Student: The target is the photolyase/cryptochrome alpha/beta domain of Arabidopsis thaliana (6-4) DNA photolyase: SGSLIWFRKGLRVHDNPALEYASKGSEFMYPVFVIDPHYMESDPSAFSPGSSRAGVNRIRFLLESLKDLDSSLKKLGSRLLVFKGEPGEVLVRCLQEWKVKRLCFEYDTDPYYQALDVKVKDYASSTGVEVFSPVSHTL

The starting antibody Fv is: VH: EVQLVESGAEVKKPGSSVKVSCKASGYTFTSYFMHWVRQAPGQGLEWMGGIIPVDGNTYYAQKFQGRVTITADESTSTAYMELSSLRSEDTAVYYCARSRPGIGFIFDVWGQGTTVTVSS VL: QSALTQPASVSGSLGQSVTISCTGTSSDEFIIQYFSWYQQHPGKAPNLMIYEDDRSSGVSNRFSGSKSGNTASLTISGLQAEDEADYYCSSADSPFTFVFGGGTKLTVL

Predicted structure:
């Protein structure tokens, strides 16, 4: 059995209760980050082609952060999966195809993630997937 | 030492089935994934499918979906690949190979290969 | 993604360097693609050489791996006669499904 750990803002392996829970009771862990192109289009600082070098630097920072996270996960015997697409759809497909028993992610008050959380939790509940979504105070 | 030892060569008629075994030793069988890769004479490597032995979940290349069945027996540390409705183009060397769980693609230990010849 | 493209053959003289490329077709779902490289001599099973830029145990430092976007490169420096073999790249098609490139025959002149 396995756990899916969904990274959103806390791109770190240390002081991460969601990651700790995912790793403790599971034989396999699947770390995931999803780049939503529609969210990026509405946020000029993301992957959107910017009219300034400041926008390019923010995209570079995200990619460097994901690379750093992947390097940290590699030391733990894992790797980061980075997807492009609608995160609710991507997460549901991952839960279905990967047949994991547990979904872990850090609780977030951002309305964008709150809406996604509802969608993913509804699917998890209907299929018996355990959800663990702790609050972290170290962000 | 980590080893994967496959069953012996097979000669089969079209329309029949073949079942190849892969005996693992030197490591904890359920801590790794097992895969089957074939290679027709003079051709490249072709991934057929794999299994997660601890829970029996299987995954297949679309080309082989419906014709291949991969199983594992934890008690004997042995994986099996059965290919049905054999045709002459299924003549190949069949390898088992293990991989680390999770993301990233490492076939770090391979069996010696099992030659399956399909002829009328 | 569903295919990995390699050149059919590459050649180089003893002591020179060659580079074998492997280009994936990214799906809209996978952005980071991880590659591995295998060497196969005639009549033998494939042998893992490199995962990304990490050499497998016992592999000479003449072999190196690199990646730019969806293209991985295997570079062999100081070519020796025993380097003549078929080389395959591989990558995940999904976390549980995999593909191999078509293979590259390296000829040492």
């Amino acid at each position: 059995s396995g756990s899916l750990i969904w990274f959103r803002k806390g791109l770190r392996v240390h002081d991460n209760p969601a990651l700790e829970y995912a790793s403790k009771g599971s034989e396999f862990m699947y770390p995931v980050f999803v780049i939503d192109p529609h969210y990026m289009e509405s946020d000029p600082s993301a992957f959107s082609p910017g009219s300034s070098r400041a926008g390019v630097n923010r995209i570079r920072f995200l990619l460097e952060s994901l690379k750093d996270l992947d390097s940290s996960l590699k030391k733990l015997g894992s790797r980061l999966l980075v997807f492009k697409g609608e995160p609710g759809e991507v997460l549901v497909r991952c839960l279905q195809e990967w047949k994991v028993k547990r979904l872990c992610f850090e609780y977030d008050t951002d309305p964008y993630y709150q809406a996604l959380d509802v969608k993913v939790k509804d699917y998890a509940s209907s299929t018996g997937v355990e959800v663990f979504s702790p609050v972290s105070h170290t962000l | 030492e980590v080893q994967l030892v496959e069953s012996g060569a097979e000669v089969k008629k079209p329309g029949s089935s073949v079942k190849v075994s892969c005996k693992a030793s030197g490591y904890t069988f359920t801590s790794y994934f097992m895969h089957w890769v074939r290679q027709a004479p003079g051709q490249g490597l072709e991934w057929m499918g794999g299994i997660i032995p601890v829970d029996g979940n299987t995954y297949y290349a679309q080309k082989f979906q419906g014709r291949v069945t991969i199983t594992a027996d934890e008690s004997t540390s042995t994986a099996y690949m059965e290919l049905s409705s054999l045709r002459s183009e299924d003549t190949a060397v069949y390898y088992c190979a293990r991989s680390r769980p999770g993301i990233g693609f490492i076939f770090d230990v391979w069996g010696q290969g099992t030659t399956v010849t399909v002829s009328s | 993604q569903s295919a990995l493209t390699q050149p059919a053959s590459v050649s180089g003289s003893l002591g020179q360097s060659v580079t074998i490329s492997c280009t994936g077709t990214s799906s809209d779902e996978f952005i980071i693609q991880y590659f591995s490289w295998y060497q196969q001599h005639p009549g033998k099973a494939p042998n893992l050489m490199i995962y990304e830029d990490d050499r497998s145990s016992g592999v000479s430092n003449r072999f190196s791996g690199s990646k730019s976007g969806n293209t991985a490169s295997l570079t062999i420096s100081g070519l020796q006669a025993e380097d003549e073999a078929d080389y395959y790249c591989s990558s995940a098609d999904s976390p549980f499904t995999f593909v191999f490139g078509g293979g590259t025959k390296l000829t040492v002149l």

Where do they meet?

Tutor: Every complex here is modelled, and every outcome is predicted rather than measured. H: and L: mark the antibody's heavy and light chains, target residues have no prefix, and numbering is sequential along each chain.

CDR-L1 lies along the target strand from Leu81 to Lys84, while CDR-L3 meets Tyr30 and Trp98. The heavy chain gathers around Phe28 and reaches Arg79 and Leu81.

Student: Which direction does affinity move with H:G102S?

Tutor: It is predicted to stay put. Glycine only grazes Tyr30, whereas serine hydrogen-bonds to the Gly77 backbone. Neighbouring H:Ile103 trades Arg79 for Tyr30. The parent sequence, our running best, is unchanged.

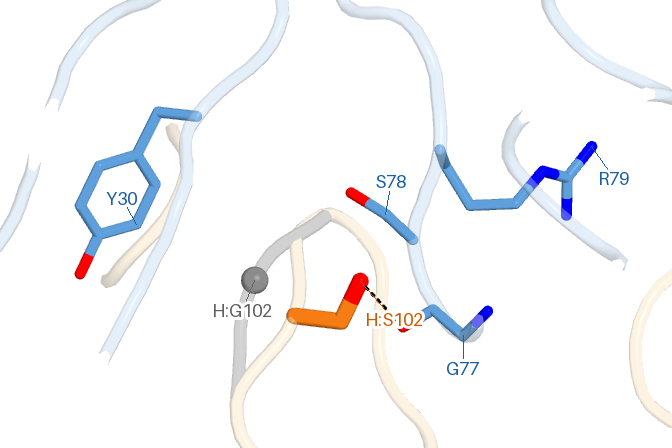
H:G102S near Tyr30 and Gly77, with the old side chain gray, the new one orange and target residues blue. Only one of the repeated predictions is pictured each time, with dashes for its possible hydrogen bonds; the discussion ignores those that don't recur across predictions.

Student: What is your verdict on H:G102S, H:I103G, H:G104Q and L:E29F together?

Tutor: Favourable; predicted binding rises greatly. H:Ser102 hydrogen-bonds to Ser78 and the Met29 backbone. H:Gly103 gives up isoleucine's packing, while H:Gln104 bonds to the Gly77 backbone where glycine had no stable partner. L:Phe29 exchanges an Arg93 salt bridge and a Lys84 backbone bond for broader nonpolar contact, adding Val90 and Cys94. No single edit can take the credit, and all four enter the parent sequence.

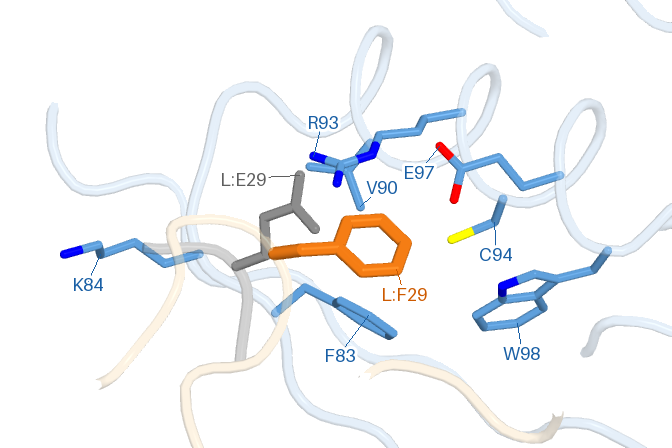
L:E29F beside Phe83, Val90, Arg93 and Cys94.

Student: Should I expect H:D55T, L:F30Y, L:I31D and L:Y34E to boost binding?

Tutor: No, expect a steep decline. This mutant has no reliable modelled placement. In the parent sequence, L:Phe30 and L:Ile31 cover the hydrophobic strand and L:Tyr34 hydrogen-bonds to Asp70. Carboxylates plausibly suit neither that strand nor an acidic neighbour, though no edit is isolated.

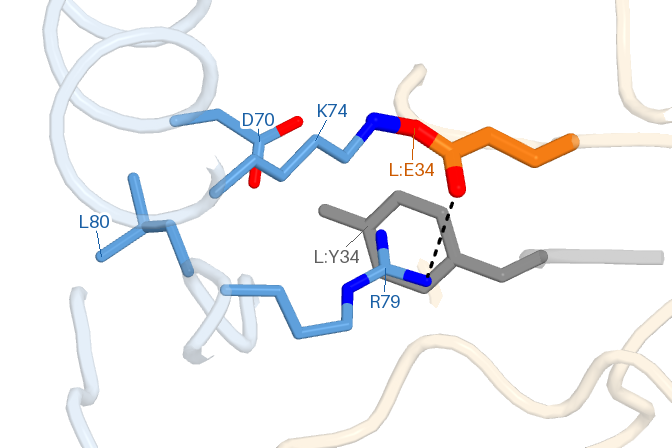
L:Y34E near Asp70, Arg79 and Leu80.

Student: How would you rate L:F29I?

Tutor: Neutral, by prediction. Isoleucine keeps Phe83 but loses the helix residues Val90, Arg93 and Cys94. A backbone hydrogen bond with Lys84 may compensate.

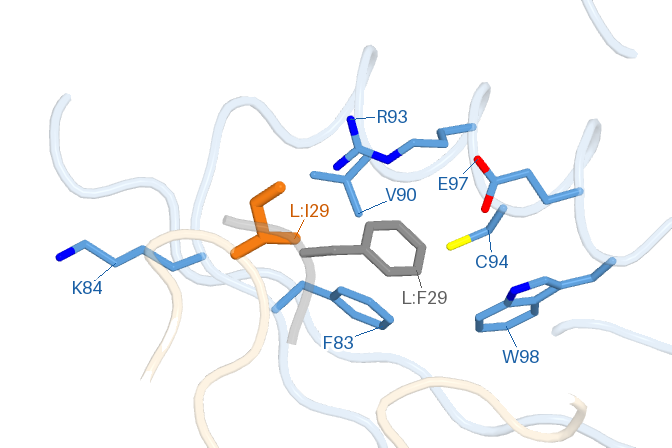
L:F29I beside Phe83 and Lys84.

Student: Briefly, what do H:T30H, H:V54R, H:F105Y and L:D54W do to binding?

Tutor: They impair it severely in the model. H:His30 and H:Arg54 engage Glu27, but valine's contact with Phe28 goes, H:Tyr105 meets Arg79 instead of Leu81, and L:Trp54 forfeits the Lys74 salt bridge. The whole antibody shifts, so blame is hard to assign.

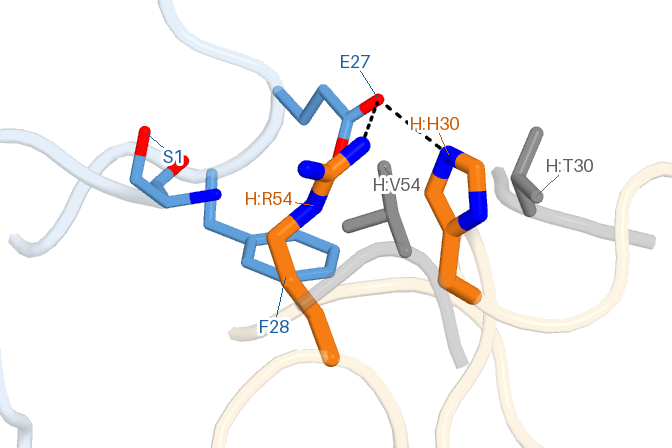
H:V54R and H:T30H near Ser1, Glu27 and Phe28.

Student: Does L:P95I make the antibody stickier?

Tutor: No, it is predicted to be far less sticky. Isoleucine touches Tyr30, Leu81 and Trp98 just as proline does, so those contacts don't explain it. Proline restricts its own backbone and may hold CDR-L3 in shape.

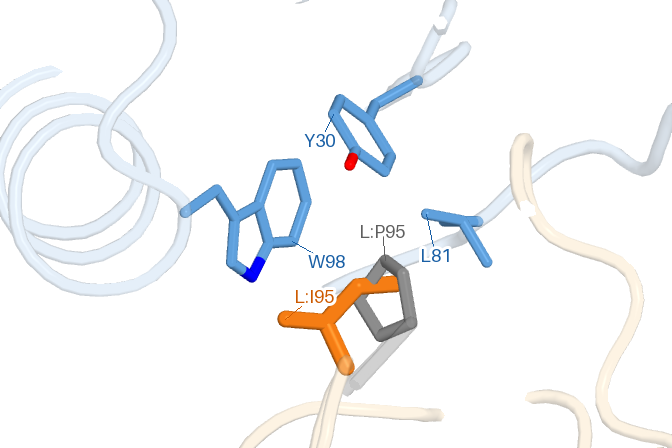
L:P95I among Tyr30, Leu81 and Trp98.

Student: Which way does affinity go with L:F29N?

Tutor: Nowhere much, as computed. Asparagine retains Arg93 and gains the Lys84 backbone bond while losing Phe83, Val90 and Cys94. Even a small polar residue seems acceptable here.

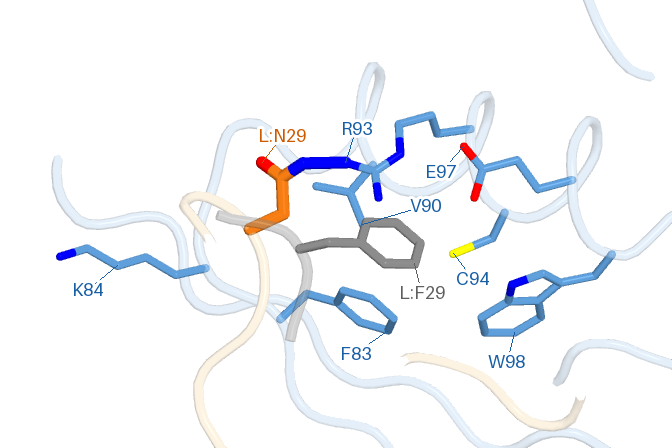
L:F29N near Lys84 and Arg93.

Student: What verdict would you give H:S102L?

Tutor: Unfavourable; predicted binding goes down. Leucine lies against Phe28, Met29, Gly77 and Ser78 and adds a backbone bond with Arg79, but loses the bond to Met29. Serine's small hydroxyl may suit this backbone-lined spot better than extra bulk.

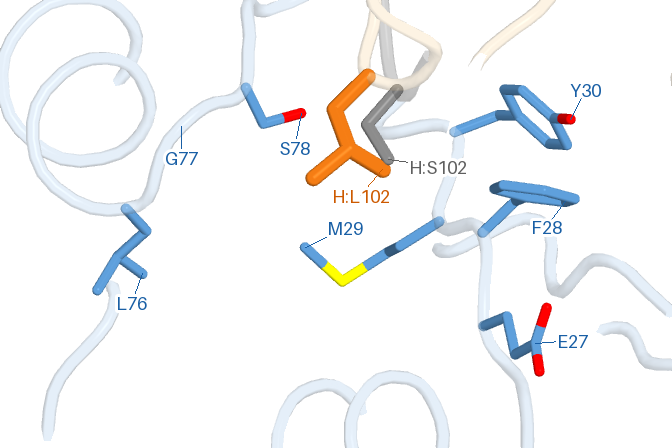
H:S102L beside Phe28, Met29, Gly77 and Ser78.

Student: Should I expect a boost from L:F29W?

Tutor: No, expect little change. Tryptophan reaches the same residues as phenylalanine and adds the Lys84 backbone bond, with no evident reward for its larger ring.

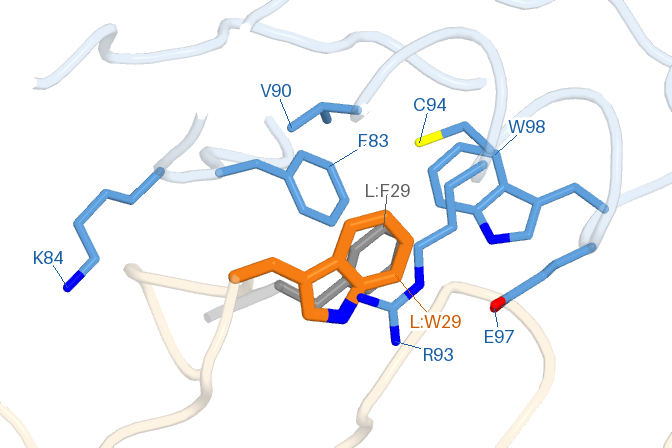
L:F29W beside Phe83, Val90 and Arg93.

Student: Rate L:F29V for binding.

Tutor: Most likely neutral, the model says. Like isoleucine, valine keeps Phe83, bonds with the Lys84 backbone and lets go of the helix. That helix contact looks dispensable.

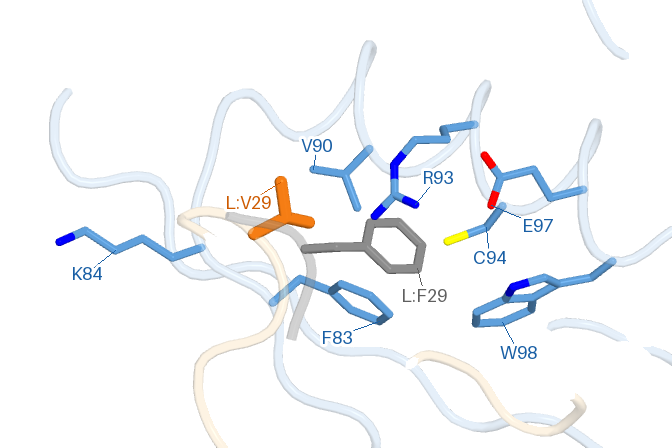
L:F29V near Phe83 and Lys84.

Student: Briefly, H:S99N and binding?

Tutor: A slight predicted improvement, so it joins the parent sequence. Neither residue has a lasting contact with the target. H:Asp55 gains a hydrogen bond to the Ser1 backbone, so the effect may be indirect, but its cause is unclear.

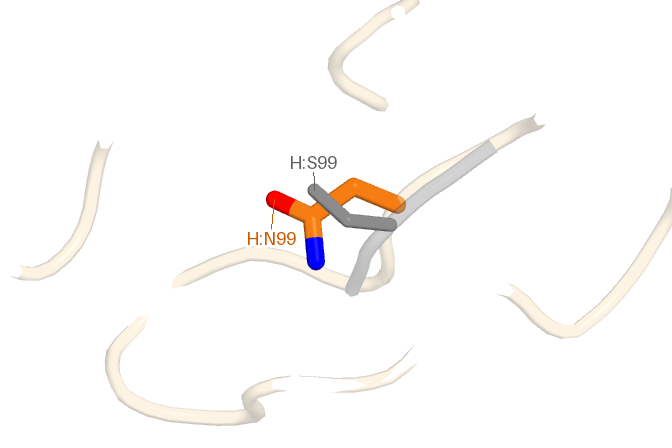
H:S99N, with no target residue close enough to draw.

Student: Does L:F30W make it stickier?

Tutor: Yes, slightly stickier by prediction, and the edit is carried forward. Both rings rest on Leu81 and Phe83; the broader indole may cover that hydrophobic patch more fully.

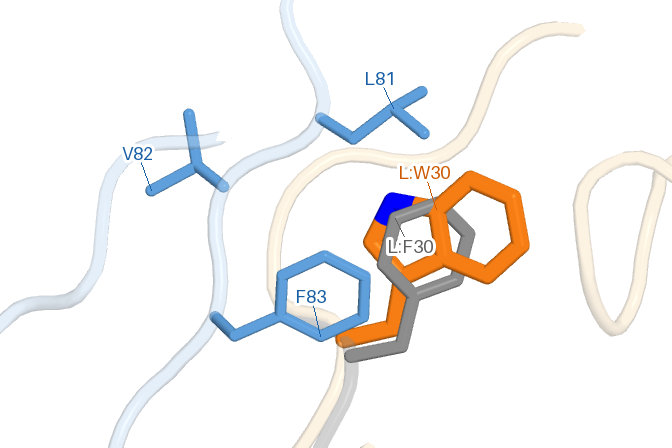
L:F30W beside Leu81, Val82 and Phe83.

Student: Where does affinity move with H:S102F, L:D28S, L:W30F and L:P95I?

Tutor: Sharply downward, as modelled. H:Phe102 replaces serine's hydrogen bonds with contacts from Glu27 to Tyr30. L:Ile95 moves to Phe83 and the helix, while L:Phe29 loses Phe83, Lys84 and Val90, suggesting crowding. L:Phe30 loses Leu81, and L:Ser28 gives up only a faint brush with Lys84. This mutant cannot separate their costs.

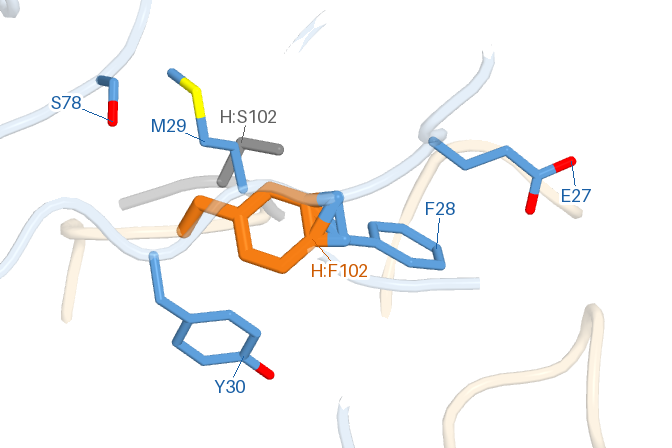
H:S102F near Glu27, Phe28, Met29 and Tyr30.

Student: And your verdict on L:P95I alone in the current parent sequence?

Tutor: Unfavourable; computed binding falls. Isoleucine keeps Tyr30 and Trp98 and even adds Leu81, which again suggests that proline matters for loop shape.

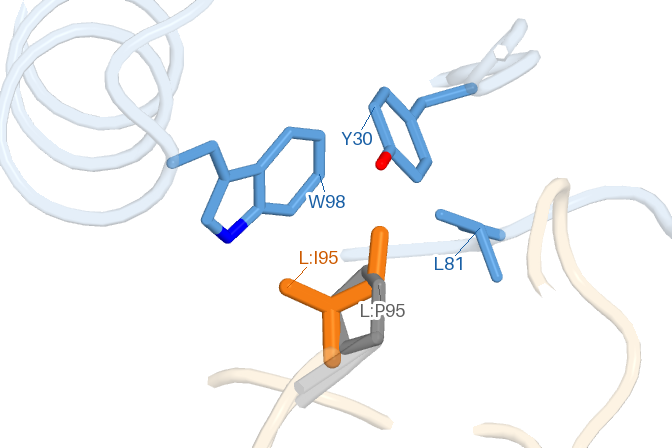
L:P95I beside Tyr30, Leu81 and Trp98.

Student: Should H:S102G, H:G103I, L:F29E and L:W30F boost binding?

Tutor: No, expect a decline. These restore starting residues. L:Glu29 regains its Arg93 salt bridge but leaves Phe83 and Val90, and H:Gly102 loses the Met29 bond. H:Ile103 now meets Gly77, while L:Phe30 keeps tryptophan's partners. The gains apparently fail to cover the losses.

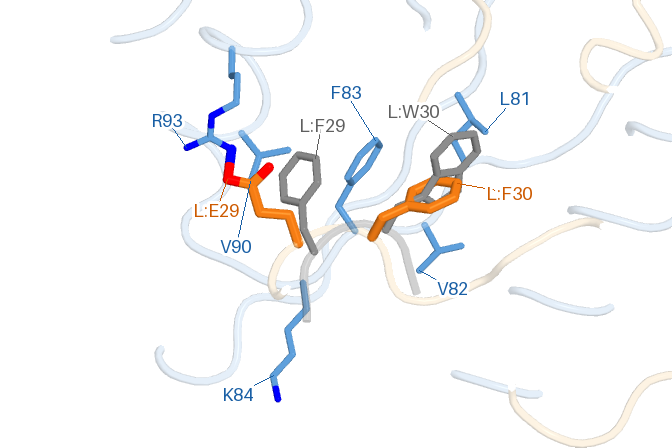
L:F29E and L:W30F near Leu81, Phe83 and Arg93.

Student: How does L:P95W rate?

Tutor: Very harmful, by prediction. Tryptophan leaves Tyr30 and Trp98 for Phe83, Arg93, Cys94 and Glu97. The antibody repositions, and H:Ser102 loses its hydrogen bonds. The ring is probably too large for proline's niche.

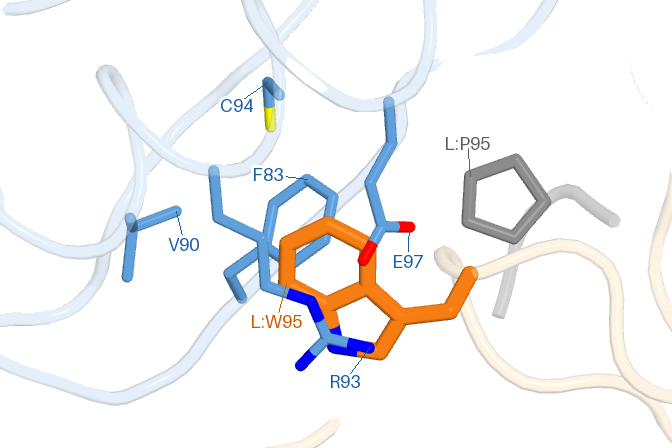
L:P95W near Phe83, Arg93 and Glu97, with the old binder overlaid on the new pose.

Student: In brief, what does H:S102G alone do?

Tutor: It impairs predicted binding. Glycine keeps a backbone bond to Ser78 but loses Met29, supporting a role for the hydroxyl. Serine makes little difference in the starting antibody, where it bonds to Gly77 instead, so its value seems to depend on its surroundings.

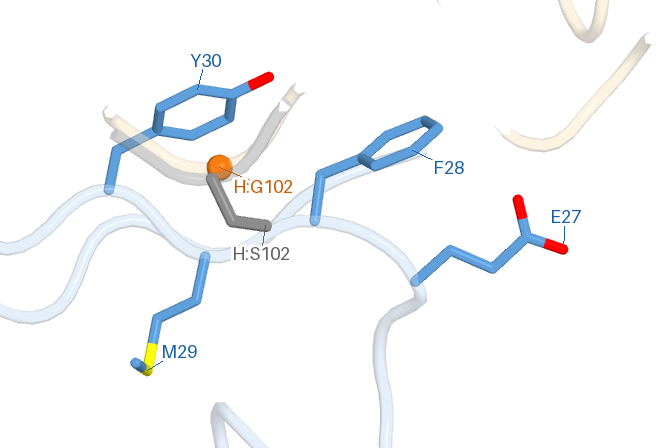
H:S102G near Phe28, Met29 and Tyr30.

Student: Is the antibody stickier with L:W30G?

Tutor: No, slightly less sticky in the model. Glycine leaves Leu81 and Phe83, and H:Ser102 loses its hydrogen bonds. A backbone bond with Val82 and new heavy-chain contacts may soften the cost.

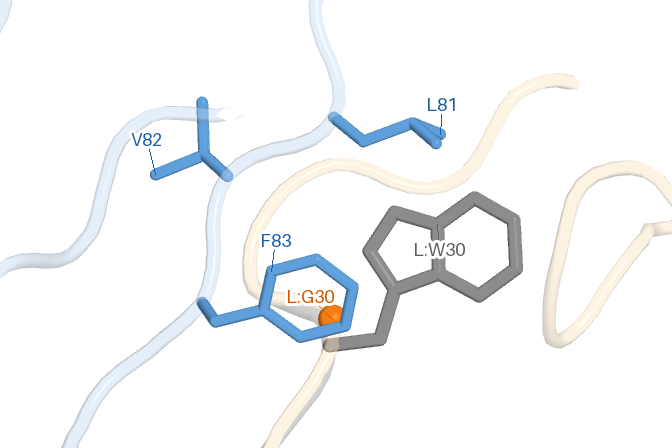
L:W30G beside Leu81, Val82 and Phe83.

Student: Which design comes out best overall?

Tutor: The one carrying H:S99N, H:G102S, H:I103G, H:G104Q, L:E29F and L:F30W. Its interface is confidently modelled, and it is predicted to bind far better than the start: VH: EVQLVESGAEVKKPGSSVKVSCKASGYTFTSYFMHWVRQAPGQGLEWMGGIIPVDGNTYYAQKFQGRVTITADESTSTAYMELSSLRSEDTAVYYCARNRPSGQFIFDVWGQGTTVTVSS VL: QSALTQPASVSGSLGQSVTISCTGTSSDFWIIQYFSWYQQHPGKAPNLMIYEDDRSSGVSNRFSGSKSGNTASLTISGLQAEDEADYYCSSADSPFTFVFGGGTKLTVL

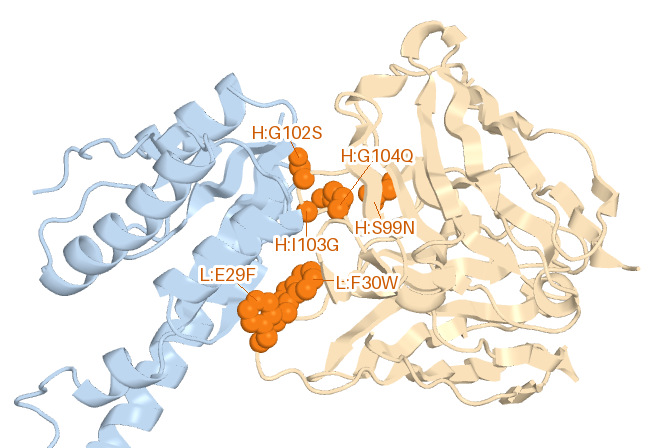
The final complex, with the target pale blue, the binder pale orange and side chains that differ from the start as orange spheres.

Student: So what does this target want from a binder?

Tutor: The predictions favour hydrophobic cover along the Leu81 to Lys84 strand, from L:Ile31 and an aromatic at L:30, with tryptophan slightly ahead. L:29 is permissive: Phe, Ile, Asn, Trp and Val fare alike. Beside Tyr30 and Trp98, L:Pro95 beats both replacements tried.

In CDR-H3, they favour polar groups that reach the target's backbone, especially H:Ser102 at Met29, accompanied by H:Gly103 and H:Gln104, whose separate contributions are unknown. The best model also keeps nonpolar residues around Phe28, L:Tyr34 bonded to Asp70, and aspartates facing Lys74.

They disfavour bulk at L:95, either leucine or glycine in place of H:Ser102 and, judging only from a combined mutant, acidic residues at L:31 and L:34.